Client: The surface my minibinder covers is a largely hydrophobic stretch of helices, with acidic residues and a short strand alongside, on bacteriophage Gp15 protein from Helcococcus kunzii.

The target sequence is: MNYPKYIIYNNTEIPINWDFRAGIEFEKLIYDSSISEEERLIKILENYFKLLPKIDEPHLLINEILKFYRCGKELPRINEEDDVIRKKQAYDFVEDWGYIHAAFLQQYRVDLNTVKNLHWWQFKGMFESLDENTQFKKILGFRLIKIDSKMSKEQKKYYNEMKEIYKLPDKRTQEEIDEEFANAFF

My 70-residue starting binder is: VSRSRRPKWLSSDGSDDWYTVEEYAEFLRKAFARFRDGGDDGDTDDEDDDVFAALLYLFYLFFVFYLLLR

Predicted starting complex, target first:
Amino acid sequence: MNYPKYIIYNNTEIPINWDFRAGIEFEKLIYDSSISEEERLIKILENYFKLLPKIDEPHLLINEILKFYRCGKELPRINEEDDVIRKKQAYDFVEDWGYIHAAFLQQYRVDLNTVKNLHWWQFKGMFESLDENTQFKKILGFRLIKIDSKMSKEQKKYYNEMKEIYKLPDKRTQEEIDEEFANAFF
Amino acid sequence: VSRSRRPKWLSSDGSDDWYTVEEYAEFLRKAFARFRDGGDDGDTDDEDDDVFAALLYLFYLFFVFYLLLR
Repeated sequence: MNYPKYIIYNNTEIPINWDFRAGIEFEKLIYDSSISEEERLIKILENYFKLLPKIDEPHLLINEILKFYRCGKELPRINEEDDVIRKKQAYDFVEDWGYIHAAFLQQYRVDLNTVKNLHWWQFKGMFESLDENTQFKKILGFRLIKIDSKMSKEQKKYYNEMKEIYKLPDKRTQEEIDEEFANAFF
Repeated sequence: VSRSRRPKWLSSDGSDDWYTVEEYAEFLRKAFARFRDGGDDGDTDDEDDDVFAALLYLFYLFFVFYLLLR
């Protein structure tokens, strides 16, 4: 079964850049605070398409882009608070690229810097299936582990050290991130 | 930007032509510039499409923010 290489807009197949690098670039564009919102949309279109038909209903095109990015999965709807918030992304493709690249070499013998035909949906499935014995997954474990009062003093010290070593660069506080995002939209 | 001329792909003749993303990007830049500067009146046929695109751009950004940053 082949992964989709186009999206459907009003019964028209539109070729989409299905390469996994386009999905990574899409995430970078969503979180890039250095560009205007107008340029963000334009860069997203340039990232995914070379040719477009007449688009009479842009919201339909946008929904198809998001559906492709989510690997055809439905949007989460029931768990407004619990699962969505707790699944906030503990990695960043740019910051963790060295670990992710090494993990794919280790587990799949795939060099992500040179691979030619890796579909975004295939990449995401492989990425979500990375084994716990990869350094990347160990690092995610350190970031996600909750320091519990029942841990020994030595365990708390060790995990706090690991959390500090592997923490994602927090260039801004959550308030600064939220403020910048709101200003970009309003 | 050529604001006095409607891009070909926005023609009302019902053409099924395909356009490069660069042509589309130029249209969007013009539409957003008109929305920011004009704000006063979108009463022409072509300007209604421009306002519509700008509004859906804002809707898209809200939607993406809601889905990816929550």

Consultant: The binder meets that surface with a strand and two helices. All structures and outcomes here are computed predictions, not laboratory measurements. Each mutant is compared with the reference, the best design so far.

Client: In the binder's first helix, Arg29 forms a salt bridge with target Glu39 and rests against Ile42. What does R29N do?

Consultant: Predicted binding is about the same, so the reference stays. Asn29 only grazes target Ile42, and binder Phe32 loses contact with target Leu41. The salt bridge seems dispensable.

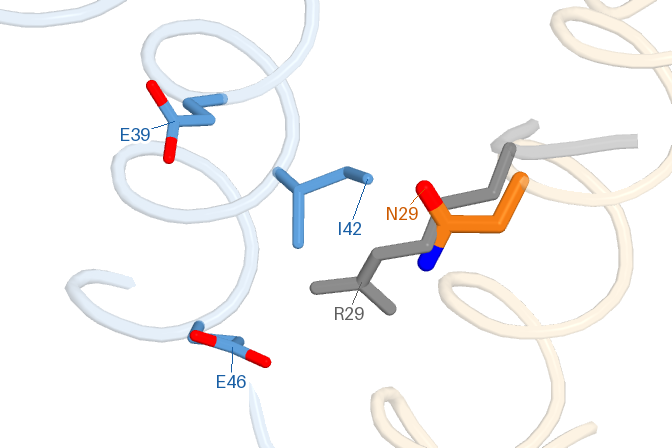
R29N beside target Glu39, Ile42 and Glu46, with the old side chain gray, the new one orange and target residues blue. Only one of the repeated predictions is pictured each time, with dashes for its possible hydrogen bonds; the text counts only contacts that most of the models share.

Client: And L10Y, at a loop position with no steady target contact?

Consultant: It performs comparably in silico and is not kept. The pose shifts, but Tyr10 finds no lasting partner either.

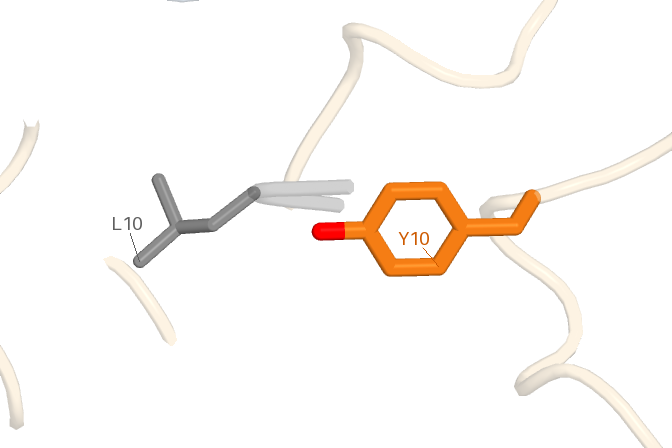
L10Y, with the old binder laid onto the new pose and no target residue close enough to draw.

Client: What about Y57F/L68Y/L69F in the second helix? Tyr57 touches target Glu37, Glu38 and Leu41. Leu68 meets target Ile30 and Tyr69, with a backbone hydrogen bond to Tyr31, which binder Leu69 just brushes.

Consultant: This mutant is predicted to bind more tightly and becomes the reference. Phe57 sits among target Leu41, Ile55, Pro58, Leu61 and Ile62. Tyr68 lies against target Leu75 and Pro76, hydrogen bonding to the latter's backbone, while Phe69 contacts target Phe26, Ile30, Tyr31, Leu66 and Tyr69. Binder Tyr60 also gains a hydrogen bond to target Asn63. The phenylalanines probably suit these nonpolar patches, but no single mutation can take the credit.

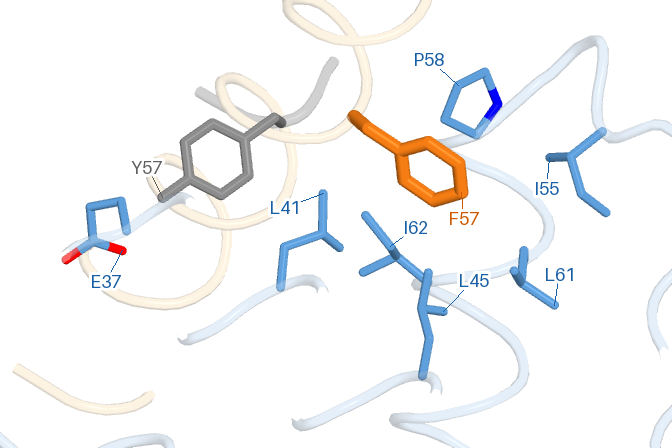
Y57F among target Glu37, Leu41, Leu45, Ile55, Pro58, Leu61 and Ile62.

Client: How does Y19D/T20L/F57Y fare? In the binder's strand, Tyr19 pairs backbones with target Leu52 and touches Pro53 and Lys54, while Thr20 skims target Lys50 and Leu51. Phe57 occupies its nonpolar patch.

Consultant: The modelled interface deteriorates sharply, and the mutant is dropped. No reliable pose emerges, so its contacts are unknown. Placing a charge in the strand or returning a hydroxyl to the nonpolar patch may contribute.

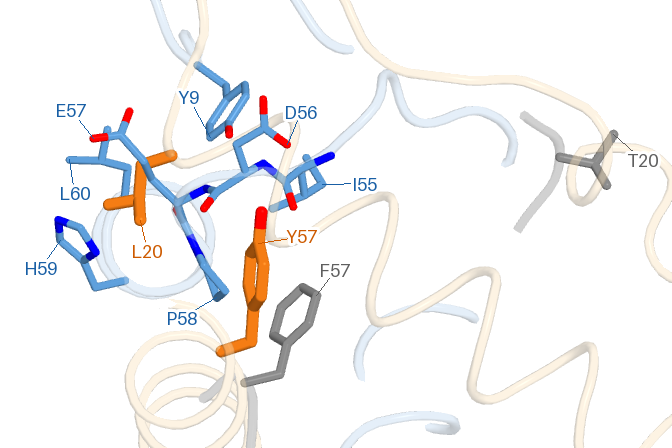
F57Y and T20L, with the mutant laid onto the earlier pose, and target residues including Tyr9, Ile55, Asp56 and Pro58.

Client: What of L10F/L56H/L67I? Leu10 has no regular partner; in the second helix, Leu56 grazes target Pro58 and Leu67 leans on target Ile78.

Consultant: Predicted binding holds level, and the reference stands. Phe10 remains unengaged, His56 settles against target Pro58, and Ile67 keeps the Ile78 contact, suggesting broadly equivalent packing.

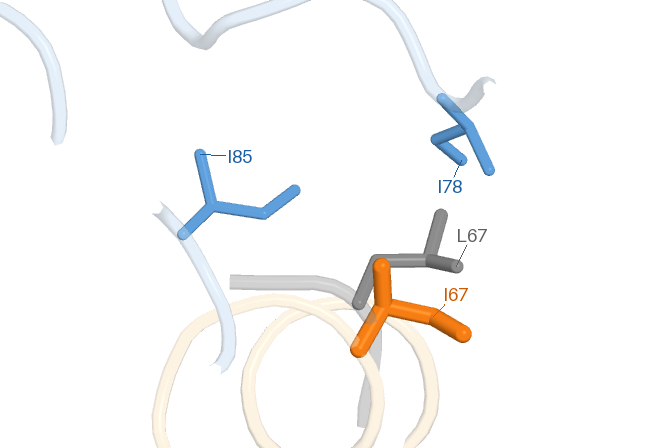
L67I near target Ile78 and Ile85.

Client: Binder Leu61, in the second helix, contacts target Leu41 and Ile44. What happens with L61F?

Consultant: The modelled interface is about as good, so leucine stays. Phe61 adds target Arg40 and Ile62, but among other shifts, binder Phe57 loses target Ile55. Gains and losses may cancel.

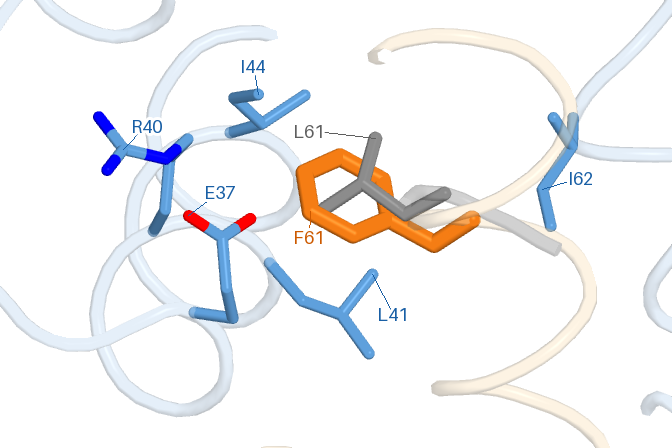
L61F with target Glu37, Arg40, Leu41, Ile44 and Ile62.

Client: And S15P, where the loop serine has no stable contact?

Consultant: There is little difference in silico, and it is set aside. Pro15 likewise lacks a partner. Binder Phe62 picks up target Phe181 and Phe185, with no evident benefit.

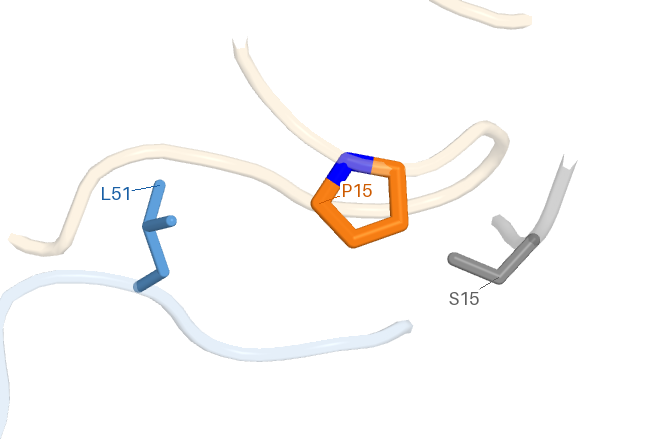
S15P near target Leu51, with the old binder laid onto the new pose.

Client: What does L67R do, given that Leu67 rests on target Ile78?

Consultant: It leaves predicted binding essentially unchanged and is not adopted. Arg67 still touches Ile78, perhaps using its hydrocarbon stem in place of leucine.

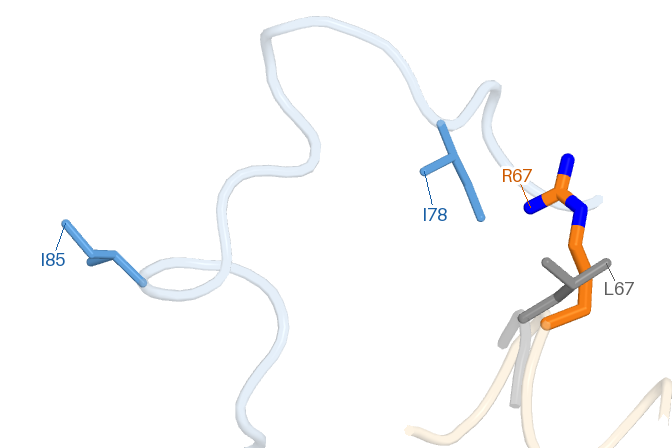
L67R beside target Ile78 and Ile85.

Client: Y19F/Y24F removes two hydroxyls. Tyr19 lies along target Leu52, Pro53 and Lys54, and first-helix Tyr24 touches target Leu52 and Ile55. What is predicted?

Consultant: A near tie, so both tyrosines remain. Phe19 keeps the backbone hydrogen bond but loses its packing, Phe24 adds target Leu45, and binder Phe69 loses target Phe26. Neither hydroxyl appears essential.

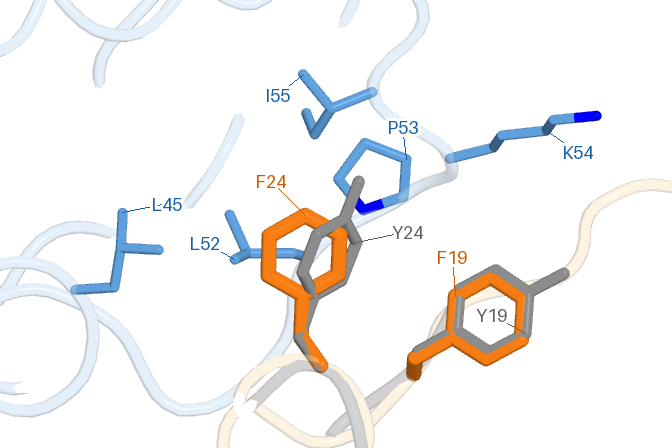
Y19F/Y24F with target Leu45, Leu52, Pro53, Lys54 and Ile55.

Client: How about L28Q/L67E? First-helix Leu28 sits against target Leu41 and Ile42, and Leu67 against target Ile78.

Consultant: The pair is predicted to weaken binding greatly and is discarded. The binder cannot be placed with confidence. Since position 67 tolerates isoleucine and arginine, I suspect the polar glutamine facing hydrophobic residues, though glutamate's negative charge could also matter.

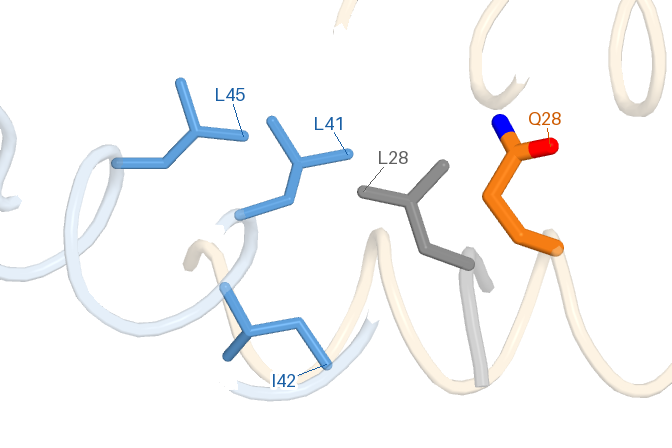
L28Q beside target Leu41, Ile42 and Leu45.

Client: In the second helix, Phe65 touches target Ile30 and Tyr31, while Tyr66 has no steady partner. What comes of F65V/Y66R?

Consultant: It outperforms the reference in silico and replaces it. Val65 retains target Ile30, and Arg66 lightly touches target Asp178 and Ala182. Binder Phe62 gains target Phe181, while binder Phe69 loses target Phe26. A positive charge may suit this acidic target helix, but the two mutations' effects cannot be separated.

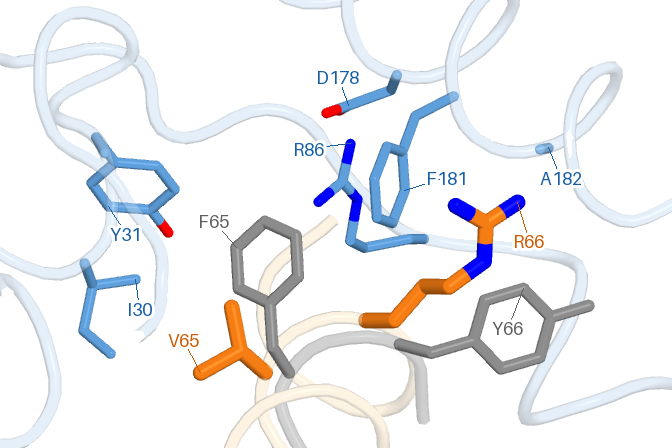
F65V/Y66R with target Ile30, Tyr31, Arg86, Asp178, Phe181 and Ala182.

Client: And Y19F alone? Tyr19 still pairs with target Leu52 and contacts Pro53 and Lys54.

Consultant: Predicted binding hardly moves, so Tyr19 stays. Phe19 retains the backbone bond and the Lys54 contact, and binder Phe69 regains target Phe26. Either ring seems adequate.

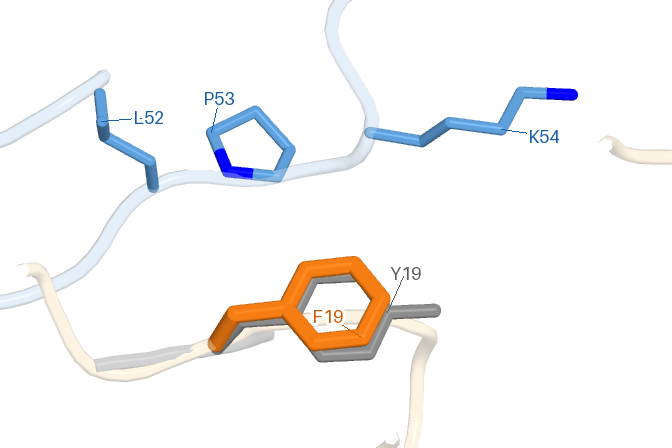
Y19F alongside target Leu52, Pro53 and Lys54.

Client: What about P7W/V21D/R70N? Loop residue Pro7 has no steady contact. First-helix Val21 touches target Leu45, Glu46, Phe49 and Lys50, pairing backbones with Lys50. Terminal Arg70 hydrogen bonds to target Ile30 and Arg86 and forms a salt bridge with Asp178, though it lies near the like-charged Arg40.

Consultant: This mutant is predicted to bind far more weakly and is not carried forward. It has no dependable pose. Asp21 may be repelled by target Glu46 in otherwise largely nonpolar surroundings, and losing Arg70's salt bridge could add to that, but no cause is isolated.

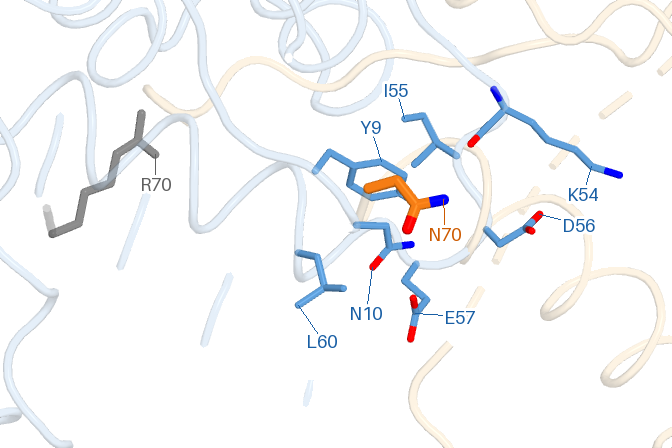
R70N, with the mutant laid onto the earlier pose, and target residues including Tyr9, Asn10, Lys54 and Asp56.

Client: Loop residue Asp17 brushes target Pro53 and Lys54. Does D17E matter?

Consultant: The modelled interface is much the same, and the reference holds. Glu17 only skims those residues and target Leu52, so its extra length apparently offers little.

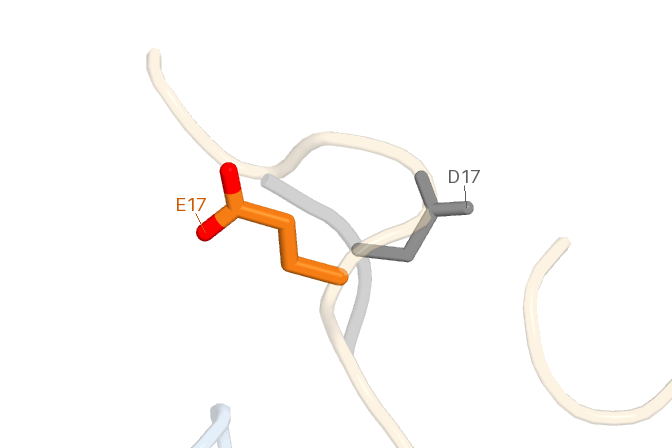
D17E, with no target residue near enough to draw.

Client: Ala53, in the second helix, just reaches target Pro58. What does A53I do?

Consultant: It is predicted to strengthen binding, giving a new reference. Ile53 rests against target Asp56, and binder Leu56 now sits on target Pro58. The larger side chain probably fills space beside that target loop.

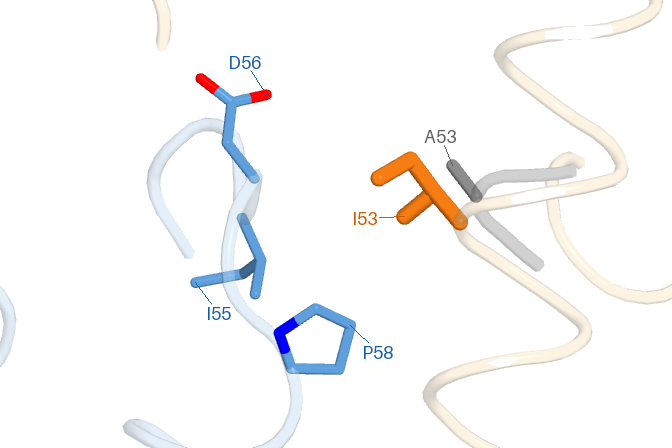
A53I near target Ile55, Asp56 and Pro58.

Client: And S11A/V21R? Loop residue Ser11 lacks a steady partner, and Val21 contacts target Leu45, Glu46, Phe49 and Lys50.

Consultant: The mutant roughly matches the reference in silico and is not retained. Ala11 grazes target Lys54. Arg21 gives up the hydrophobic partners but keeps the backbone bond to target Lys50, touches Glu46 and hydrogen bonds to its backbone. Valine is evidently replaceable, so any penalty from aspartate may reflect its negative charge or short reach.

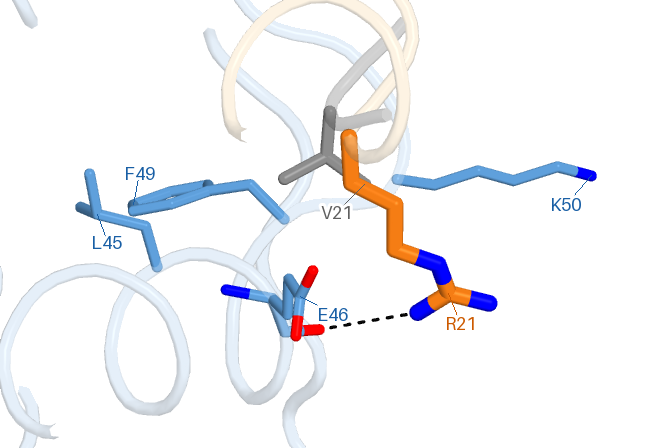
V21R with target Leu45, Glu46, Phe49 and Lys50.

Client: Which design is best overall?

Consultant: The one carrying A53I/Y57F/F65V/Y66R/L68Y/L69F. It is predicted to bind far more tightly than the start, with a confidently modelled interface.

Its sequence is: VSRSRRPKWLSSDGSDDWYTVEEYAEFLRKAFARFRDGGDDGDTDDEDDDVFIALLFLFYLFFVVRLYFR

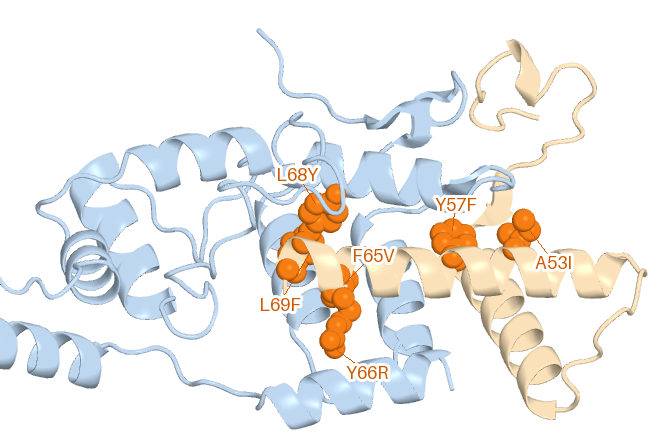
The whole final complex, with the target pale blue, the binder pale orange and side chains that differ from the start as orange spheres.

Client: So what does this target want from a binder?

Consultant: The predictions favor broad hydrophobic coverage. On the binder's second helix, that means Phe57 and Phe69 in the nonpolar patches, Tyr68 at target Pro76, and isoleucine over alanine at 53. Val65 with Arg66 is also favored, and in the final model Arg66 forms a salt bridge with target Asp178.

Elsewhere, binder Leu28 covers target Leu41 and Ile42, and binder Trp18, never varied, spans the target's strands. Binder positions 19 and 21 supply backbone hydrogen bonds, accepting tyrosine or phenylalanine at 19 and valine or arginine at 21. Loop mutations at 10, 11, 15 and 17 offer little.

The predictions argue against combinations that put aspartate at 19 or 21, or glutamine at 28 with glutamate at 67, although each warning comes from a mutant with several changes.